# A minibinder against V-type ATP synthase subunit F

The binder covered a largely nonpolar surface of V-type ATP synthase subunit F from Desulfurococcales, formed by helices, adjoining strands and the loops between them. The 71-residue starting design met it mainly with helices 1 and 3, while helix 2 added polar contacts. All structures and outcomes here were predicted by a model, and none was measured.

Target sequence: MTAIKEEKVLVIGDPAICLIGAAAGSDFYIFRDNCEELLNYIRENIGIYGVYIVSRNVINKCKDISSELNKLDALIVIIDSPETLKKIKPKEYYEELMMKYVGMKINL

Starting binder: SRLLRLTLLAFPMYQIFMANPDMTDEDFEEFAREVREAFYEEAGGGDQEVIATGYRVAAGFRELHEERKAQ

Folding the sequences together gives this model.
């Protein structure tokens, strides 16, 4: 390993999004509708994660979370409601996200 | 930033999965194949850890698929 500080990713959301995050290799926090608990967790772990992936419903439920996340020196990715997606193939959407957050065109 | 790339690859798949709650088993098998193919393509023809991640992510979706069928 050539980098001491790898970008660690924390996924915050329901058990399903957390399962997929874990499968992809991220850490996770299962949100149980307790905003104060989540705030404490974030504060206790400042500096650990370079990327936070947060479901929209967490942001909607916990207004203080958005403010706290914006103070971090980290990339914040908000995962929107599925109802806004249509017939999108996974690779095409992935390329859009990479362009949006990383500025990369993914090519084989 | 390998972890970032793989995580960002997985979440569009999650969103598509959640947007299609009525997947049949046939729909799911095609979806799972697309998941594995996307990670295989991301692996650039040789990164075995990325390929293995694709299988883990597809297995995670299978667990979710079976769980929501049982409801």
């Amino acid at each position: 390993m050539t980098a001491i500080k790898e970008e660690k990713v924390l996924v915050i959301g329901d058990p399903a999004i957390c399962l997929i995050g874990a499968a992809a290799g991220s850490d996770f926090y299962i949100f149980r509708d307790n905003c104060e608990e989540l705030l404490n967790y974030i504060r206790e772990n400042i500096g650990i994660y370079g990327v936070y992936i947060v479901s929209r419903n967490v942001i909607n439920k916990c207004k203080d979370i958005s403010s706290e996340l914006n103070k971090l020196d980290a990339l914040i990715v908000i995962i929107d409601s599925p109802e806004t997606l249509k017939k999108i193939k996974p690779k095409e959407y992935y390329e859009e996200l990479m362009m949006k957050y990383v500025g990369m065109k993914i090519n084989l | 930033s390998r972890l970032l790339r793989l995580t960002l690859l997985a979440f569009p798949m999650y969103q598509i999965f959640m947007a299609n709650p009525d997947m049949t088993d046939e729909d799911f098998e095609e979806f799972a194949r697309e998941v594995r193919e996307a990670f295989y393509e991301e692996a650039g023809g040789g990164d075995q850890e990325v390929i293995a991640t694709g299988y883990r992510v597809a297995a995670g979706f299978r667990e979710l698929h079976e769980e929501r069928k049982a409801q």

Every edit was made in the binder. Each design was built on, and compared with, the best one so far, called the working design.

## Helix 3 and the middle of helix 1

The first design changed valine 57 to methionine and was predicted to bind more weakly. Methionine kept valine's contacts with target Ala23 and Ala24 and also reached Ile20. However, binder Thr53 lost target Ala24 and binder Phe11 lost target Gly21, so the longer side chain may have disturbed its neighbours.

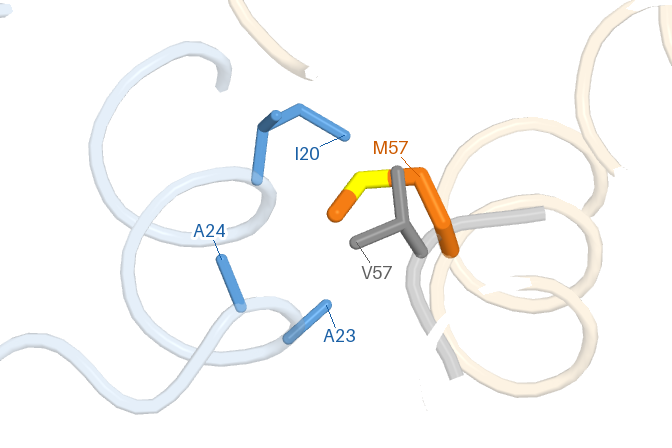
Valine 57 to methionine beside target Ile20, Ala23 and Ala24, with the old side chain gray, the new one orange and target residues blue. Here and below, any dashes link polar atoms that lie close in one sampled model; the text follows the consensus of the predictions, so the two can differ.

Changing phenylalanine 11 to glutamate was predicted to be damaging. The ring had rested against target Val11, Ile17, Gly21, Ile53 and Ile79, whereas glutamate reached only the isoleucines. Burying a carboxylate among these nonpolar groups was probably costly.

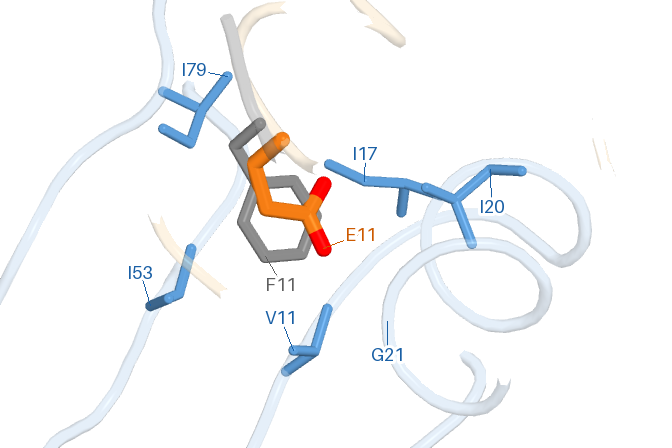
Phenylalanine 11 to glutamate among target Val11, Ile17, Ile53 and Ile79.

With threonine 53 changed to leucine, the modelled interaction got weaker. Both residues touched only target Ala24, so the added bulk found no new partner, and binder Leu3 lost contact with target Gly25.

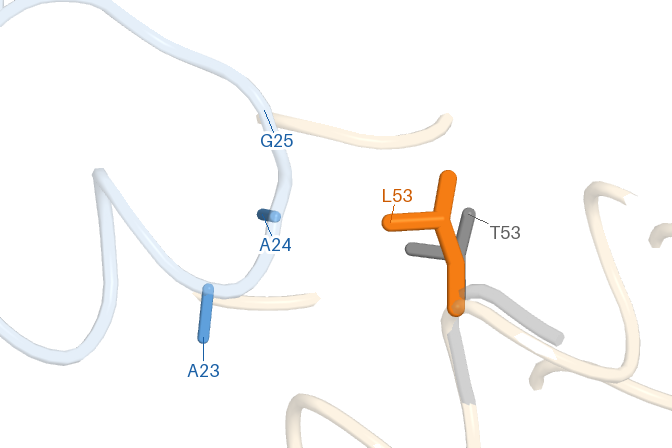
Threonine 53 to leucine near target Ala23, Ala24 and Gly25.

Alanine 19 to isoleucine, together with arginine 56 to glycine, made the design less likely to bind, by the model. Isoleucine settled against target Pro82 and Leu85, which alanine had only grazed. Glycine gave up arginine's hydrogen bond to the backbone of target Ala23 and may have loosened helix 3, though the two effects could not be separated.

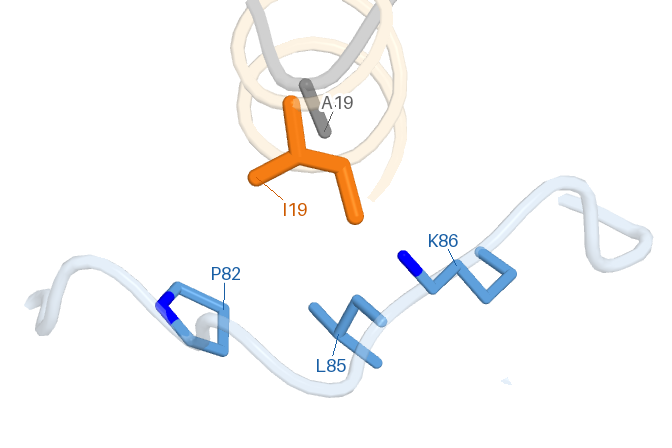
Alanine 19 to isoleucine near target Pro82, Leu85 and Lys86.

The edit of glycine 60 to aspartate also weakened the modelled interaction. Glycine had lain just within reach of target Leu19 and Ile20. Aspartate pressed on Leu19, while binder Thr53 and Val57 both lost target Ala24, suggesting that a charged side chain here pushed the helices apart.

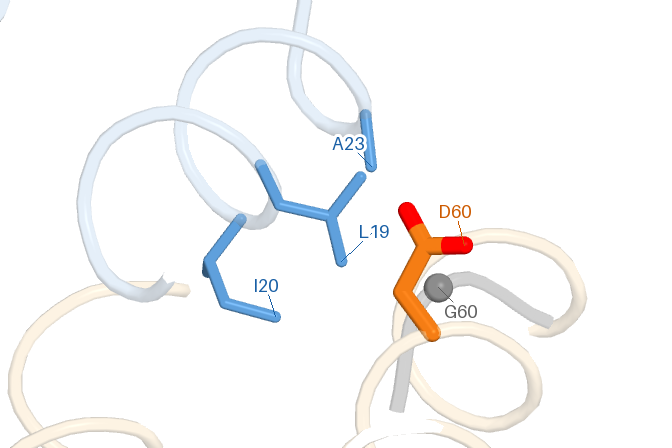
Glycine 60 to aspartate facing target Leu19, Ile20 and Ala23.

## Helix 1 along the target's strands

Leucine 3 to glutamine was predicted to be tolerated, with essentially no change. Leucine had leaned on target Lys8, Val9 and Gly25. Glutamine exchanged the Lys8 contact for one with Ser26 and hydrogen-bonded to the backbones of Val9 and Gly25, so this site seemed to accept polar groups. The starting design remained the working design.

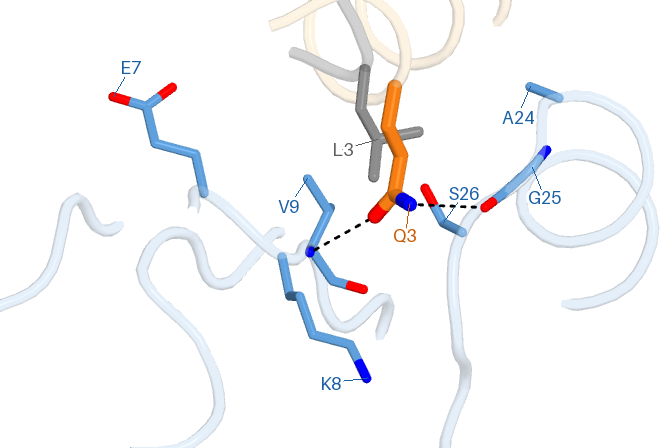
Leucine 3 to glutamine beside target Lys8, Val9, Gly25 and Ser26.

The design changing phenylalanine 11 to leucine was predicted to bind more tightly and became the working design. Leucine dropped target Val11 and Gly21 but kept Ile17, Ile53 and Ile79. Glutamate had reached those same residues, so the advantage probably lay in a nonpolar side chain that fitted more easily than the ring. Binder Thr7 gained a hydrogen bond to target Ser26, but that had also appeared in weaker designs.

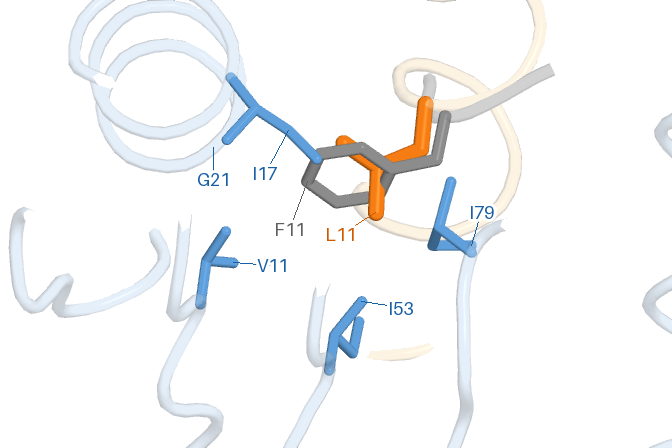
Phenylalanine 11 to leucine among target Val11, Ile17, Gly21, Ile53 and Ile79.

## The target helix from Ala16 to Ala24, and the proline-bearing edge

Leucine 64 to aspartate left the design far less likely to bind, by the model. Leucine had covered target Ala16, Leu19 and Ile20, and with aspartate the binder could not be placed reliably. A short, charged side chain was presumably a poor cover for that hydrophobic patch.

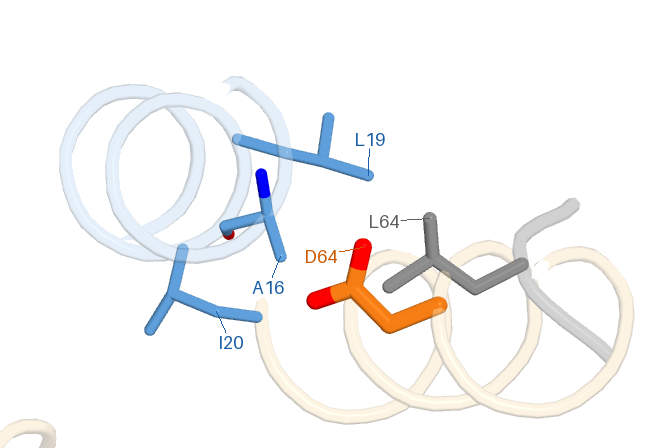
Leucine 64 to aspartate near target Ala16, Leu19 and Ile20.

Threonine 53 to asparagine was predicted to be highly damaging. Asparagine only brushed target Ala23 and Ala24, where threonine had sat against Ala24, and binder Arg56 lost its hydrogen bond to the target backbone. Since leucine had also fared poorly, threonine's compact, branched shape seemed to matter.

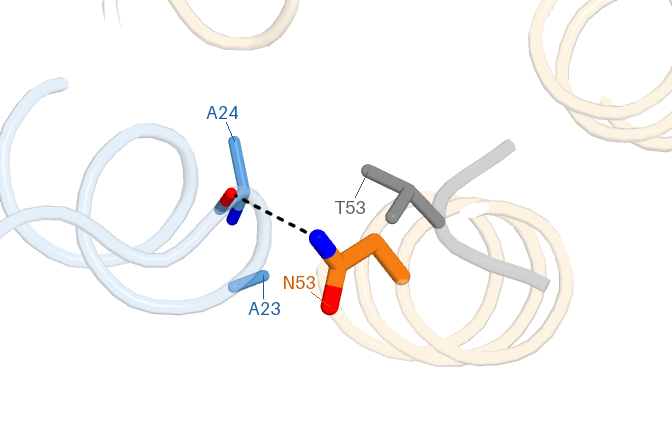
Threonine 53 to asparagine beside target Ala23 and Ala24.

The next design paired methionine 13 to glutamine with methionine 18 to leucine, and its modelled interaction was weaker. Leu18 kept the contact with target Pro82, but Gln13 no longer held target Pro90, and the salt bridge from binder Glu41 to target Lys91 disappeared. Losing nonpolar cover on Pro90 was a plausible cause, although neither edit was tried alone.

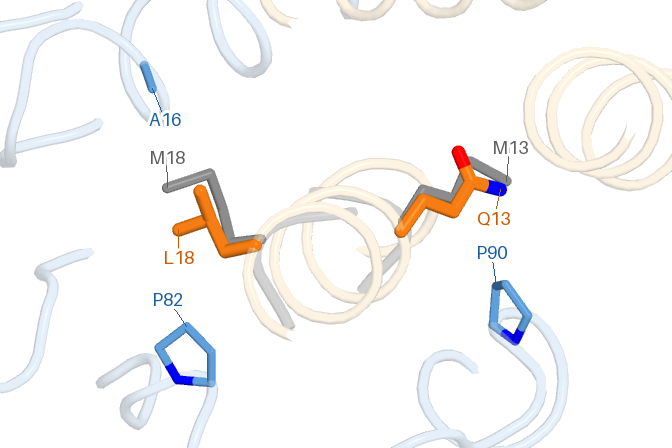
Methionine 13 to glutamine and methionine 18 to leucine, with target Ala16, Pro82 and Pro90.

After phenylalanine 61 was changed to lysine, predicted binding was much weaker. The ring had lain on target Ile20, and the lysine design yielded no trustworthy binding position. As at position 64, a charge apparently could not replace hydrophobic packing.

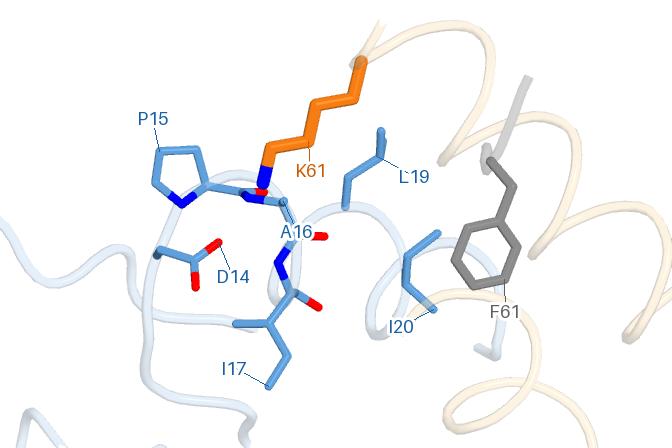
Phenylalanine 61 to lysine, overlaid on the working design's pose, near target Ala16, Ile17, Leu19 and Ile20.

## Along helix 1 and across to helix 3

Leucine 3 to aspartate, combined with methionine 13 to tyrosine, was predicted to be advantageous, and both edits entered the working design. Asp3 kept target Gly25 but let go of Val9, while Tyr13 lay on target Pro90 as methionine had. Aromatic rings often stack well on proline, but the contacts did not explain the gain or show which edit supplied it.

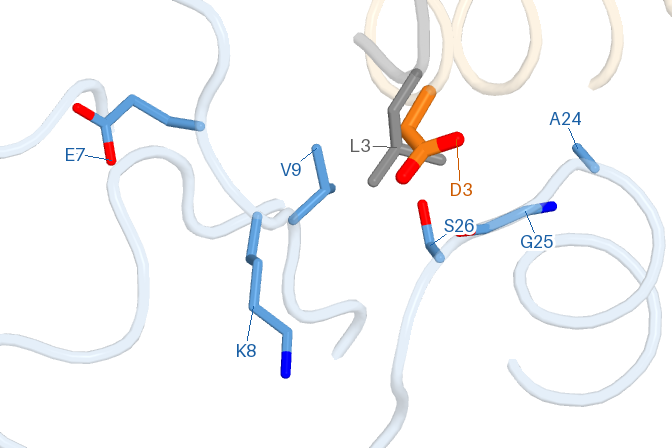
Leucine 3 to aspartate near target Lys8, Val9, Gly25 and Ser26.

Changing leucine 11 back to phenylalanine along with tyrosine 14 to arginine made the modelled interaction much weaker. Phe11 added contacts with target Val11, Ile20 and Gly21. Arg14 replaced tyrosine's hydrogen bond to target Asp14 with a salt bridge, keeping Ile17 but losing Ala16. Phenylalanine had already trailed leucine, and the loss of tyrosine's ring may have added to the cost.

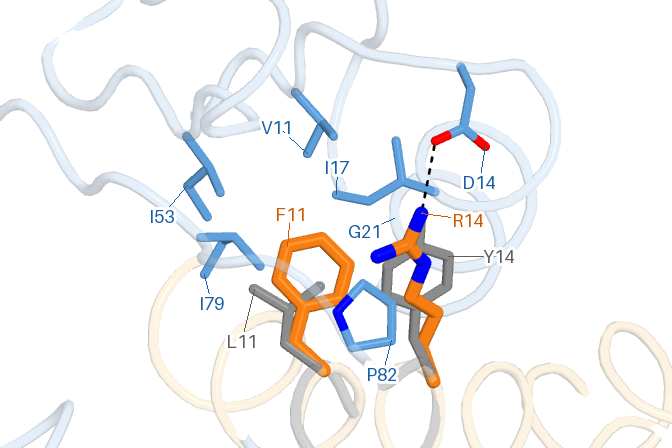
Leucine 11 to phenylalanine and tyrosine 14 to arginine, with target Val11, Asp14, Ile17, Ile53 and Ile79.

Leucine 8 to glutamine with isoleucine 16 to tryptophan was predicted to leave binding about the same, and neither edit was kept. Gln8 only skimmed the target, where leucine had nestled against Tyr94 and Met98. Trp16 retained target Ile88 and Pro90 and added a hydrogen bond to the Ile88 backbone. A loss and a gain may have cancelled.

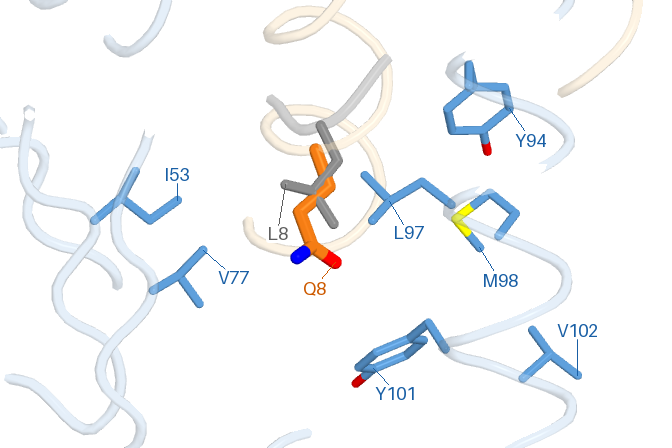
Leucine 8 to glutamine near target Val77, Tyr94, Leu97, Met98 and Tyr101.

The design with threonine 7 to tyrosine and leucine 9 to valine was predicted to bind far more weakly. Val9 still touched target Tyr94. Tyr7 kept target Ile53 and reached Val11 and Gly21, but lost the hydrogen bond to Ser26. Binder Leu11 meanwhile lost target Ile17 and Ile53, as though the new ring had crowded it out.

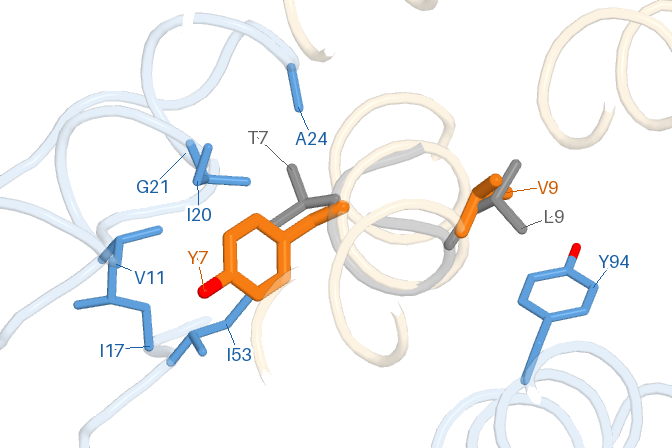
Threonine 7 to tyrosine and leucine 9 to valine, with target Val11, Gly21, Ile53 and Tyr94.

Threonine 7 to tryptophan plus isoleucine 16 to tryptophan was predicted to be damaging. Trp7 preserved the hydrogen bond to target Ser26 and spread over Val11, Ile17, Gly21 and Ile53, while Trp16 kept Pro90 but lost Ile88. Binder Leu11 again lost the same two target isoleucines. That recurrence suggested crowding by large rings at position 7, although each had come with a second edit.

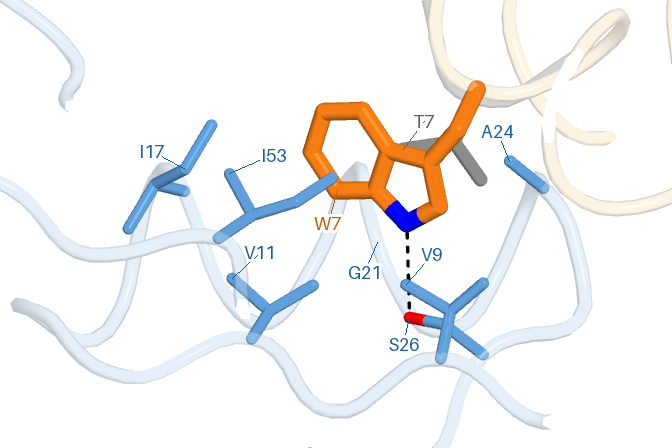
Threonine 7 to tryptophan among target Val11, Ile17, Gly21, Ser26 and Ile53.

With glutamine 15 to alanine and phenylalanine 61 to leucine, the modelled interaction got much stronger, and both edits were kept. Glutamine had touched target Ile79 and hydrogen-bonded to Tyr93 and the Asp80 backbone, whereas alanine simply rested on Leu85. Leu61 kept phenylalanine's contact with target Ile20. Binder Leu11 and Tyr14 also reached target Ile20, and binder Ala19 met target Pro82, though Leu11 lost target Ile53. Smaller side chains may have let the helices seat more closely, but neither edit could be credited alone.

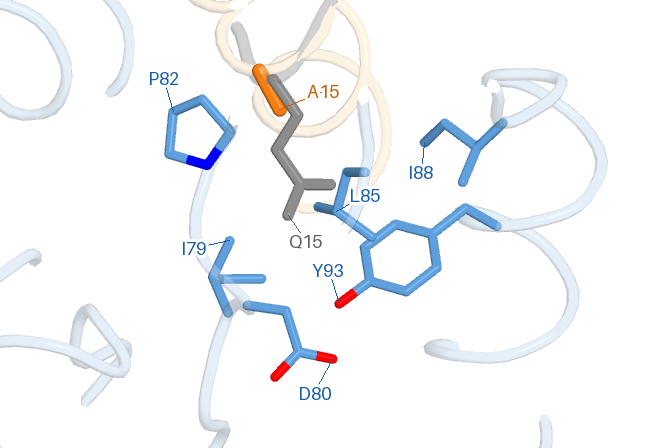
Glutamine 15 to alanine near target Ile79, Asp80, Leu85 and Tyr93.

## The interface as a whole

That last design was the best overall, predicted to bind far more tightly than the start and with a confidently modelled interface. It carried Asp3, Leu11, Tyr13, Ala15 and Leu61.

Final binder: SRDLRLTLLALPYYAIFMANPDMTDEDFEEFAREVREAFYEEAGGGDQEVIATGYRVAAGLRELHEERKAQ

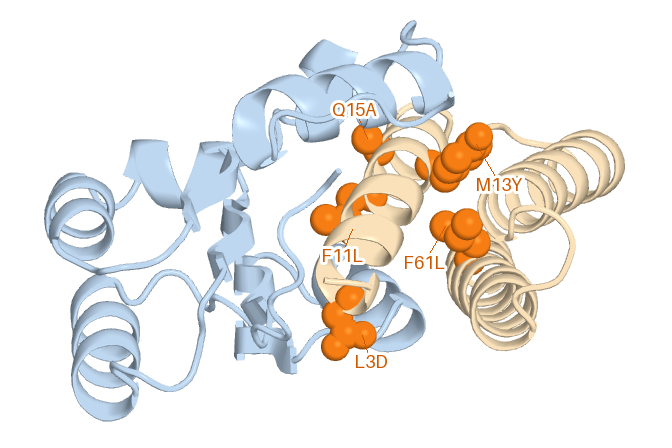
The final complex, with the target pale blue, the binder pale orange and side chains that differ from the start as orange spheres.

The predictions favored moderately sized hydrophobic side chains at the centre: binder Leu11 against target Ile17, Ile20 and Ile79, and binder Leu61 and Leu64 over the target's Ala16, Leu19 and Ile20 patch. Close to the target helix, they favored compact residues, namely binder Thr53, Val57 and Gly60, and probably Thr7. On the evidence of paired edits, they also favored tyrosines at binder positions 13 and 14, facing target Pro90 and Asp14, and a small residue at 15.

Polar groups were accepted at binder position 3, and the best design retained links from binder Glu41, Glu42 and Arg56 to target Lys91, Tyr94 and the Ala23 backbone, respectively. The model disfavored charges at binder positions 11, 60, 61 and 64, and bulky replacements that gained contacts at their neighbours' expense.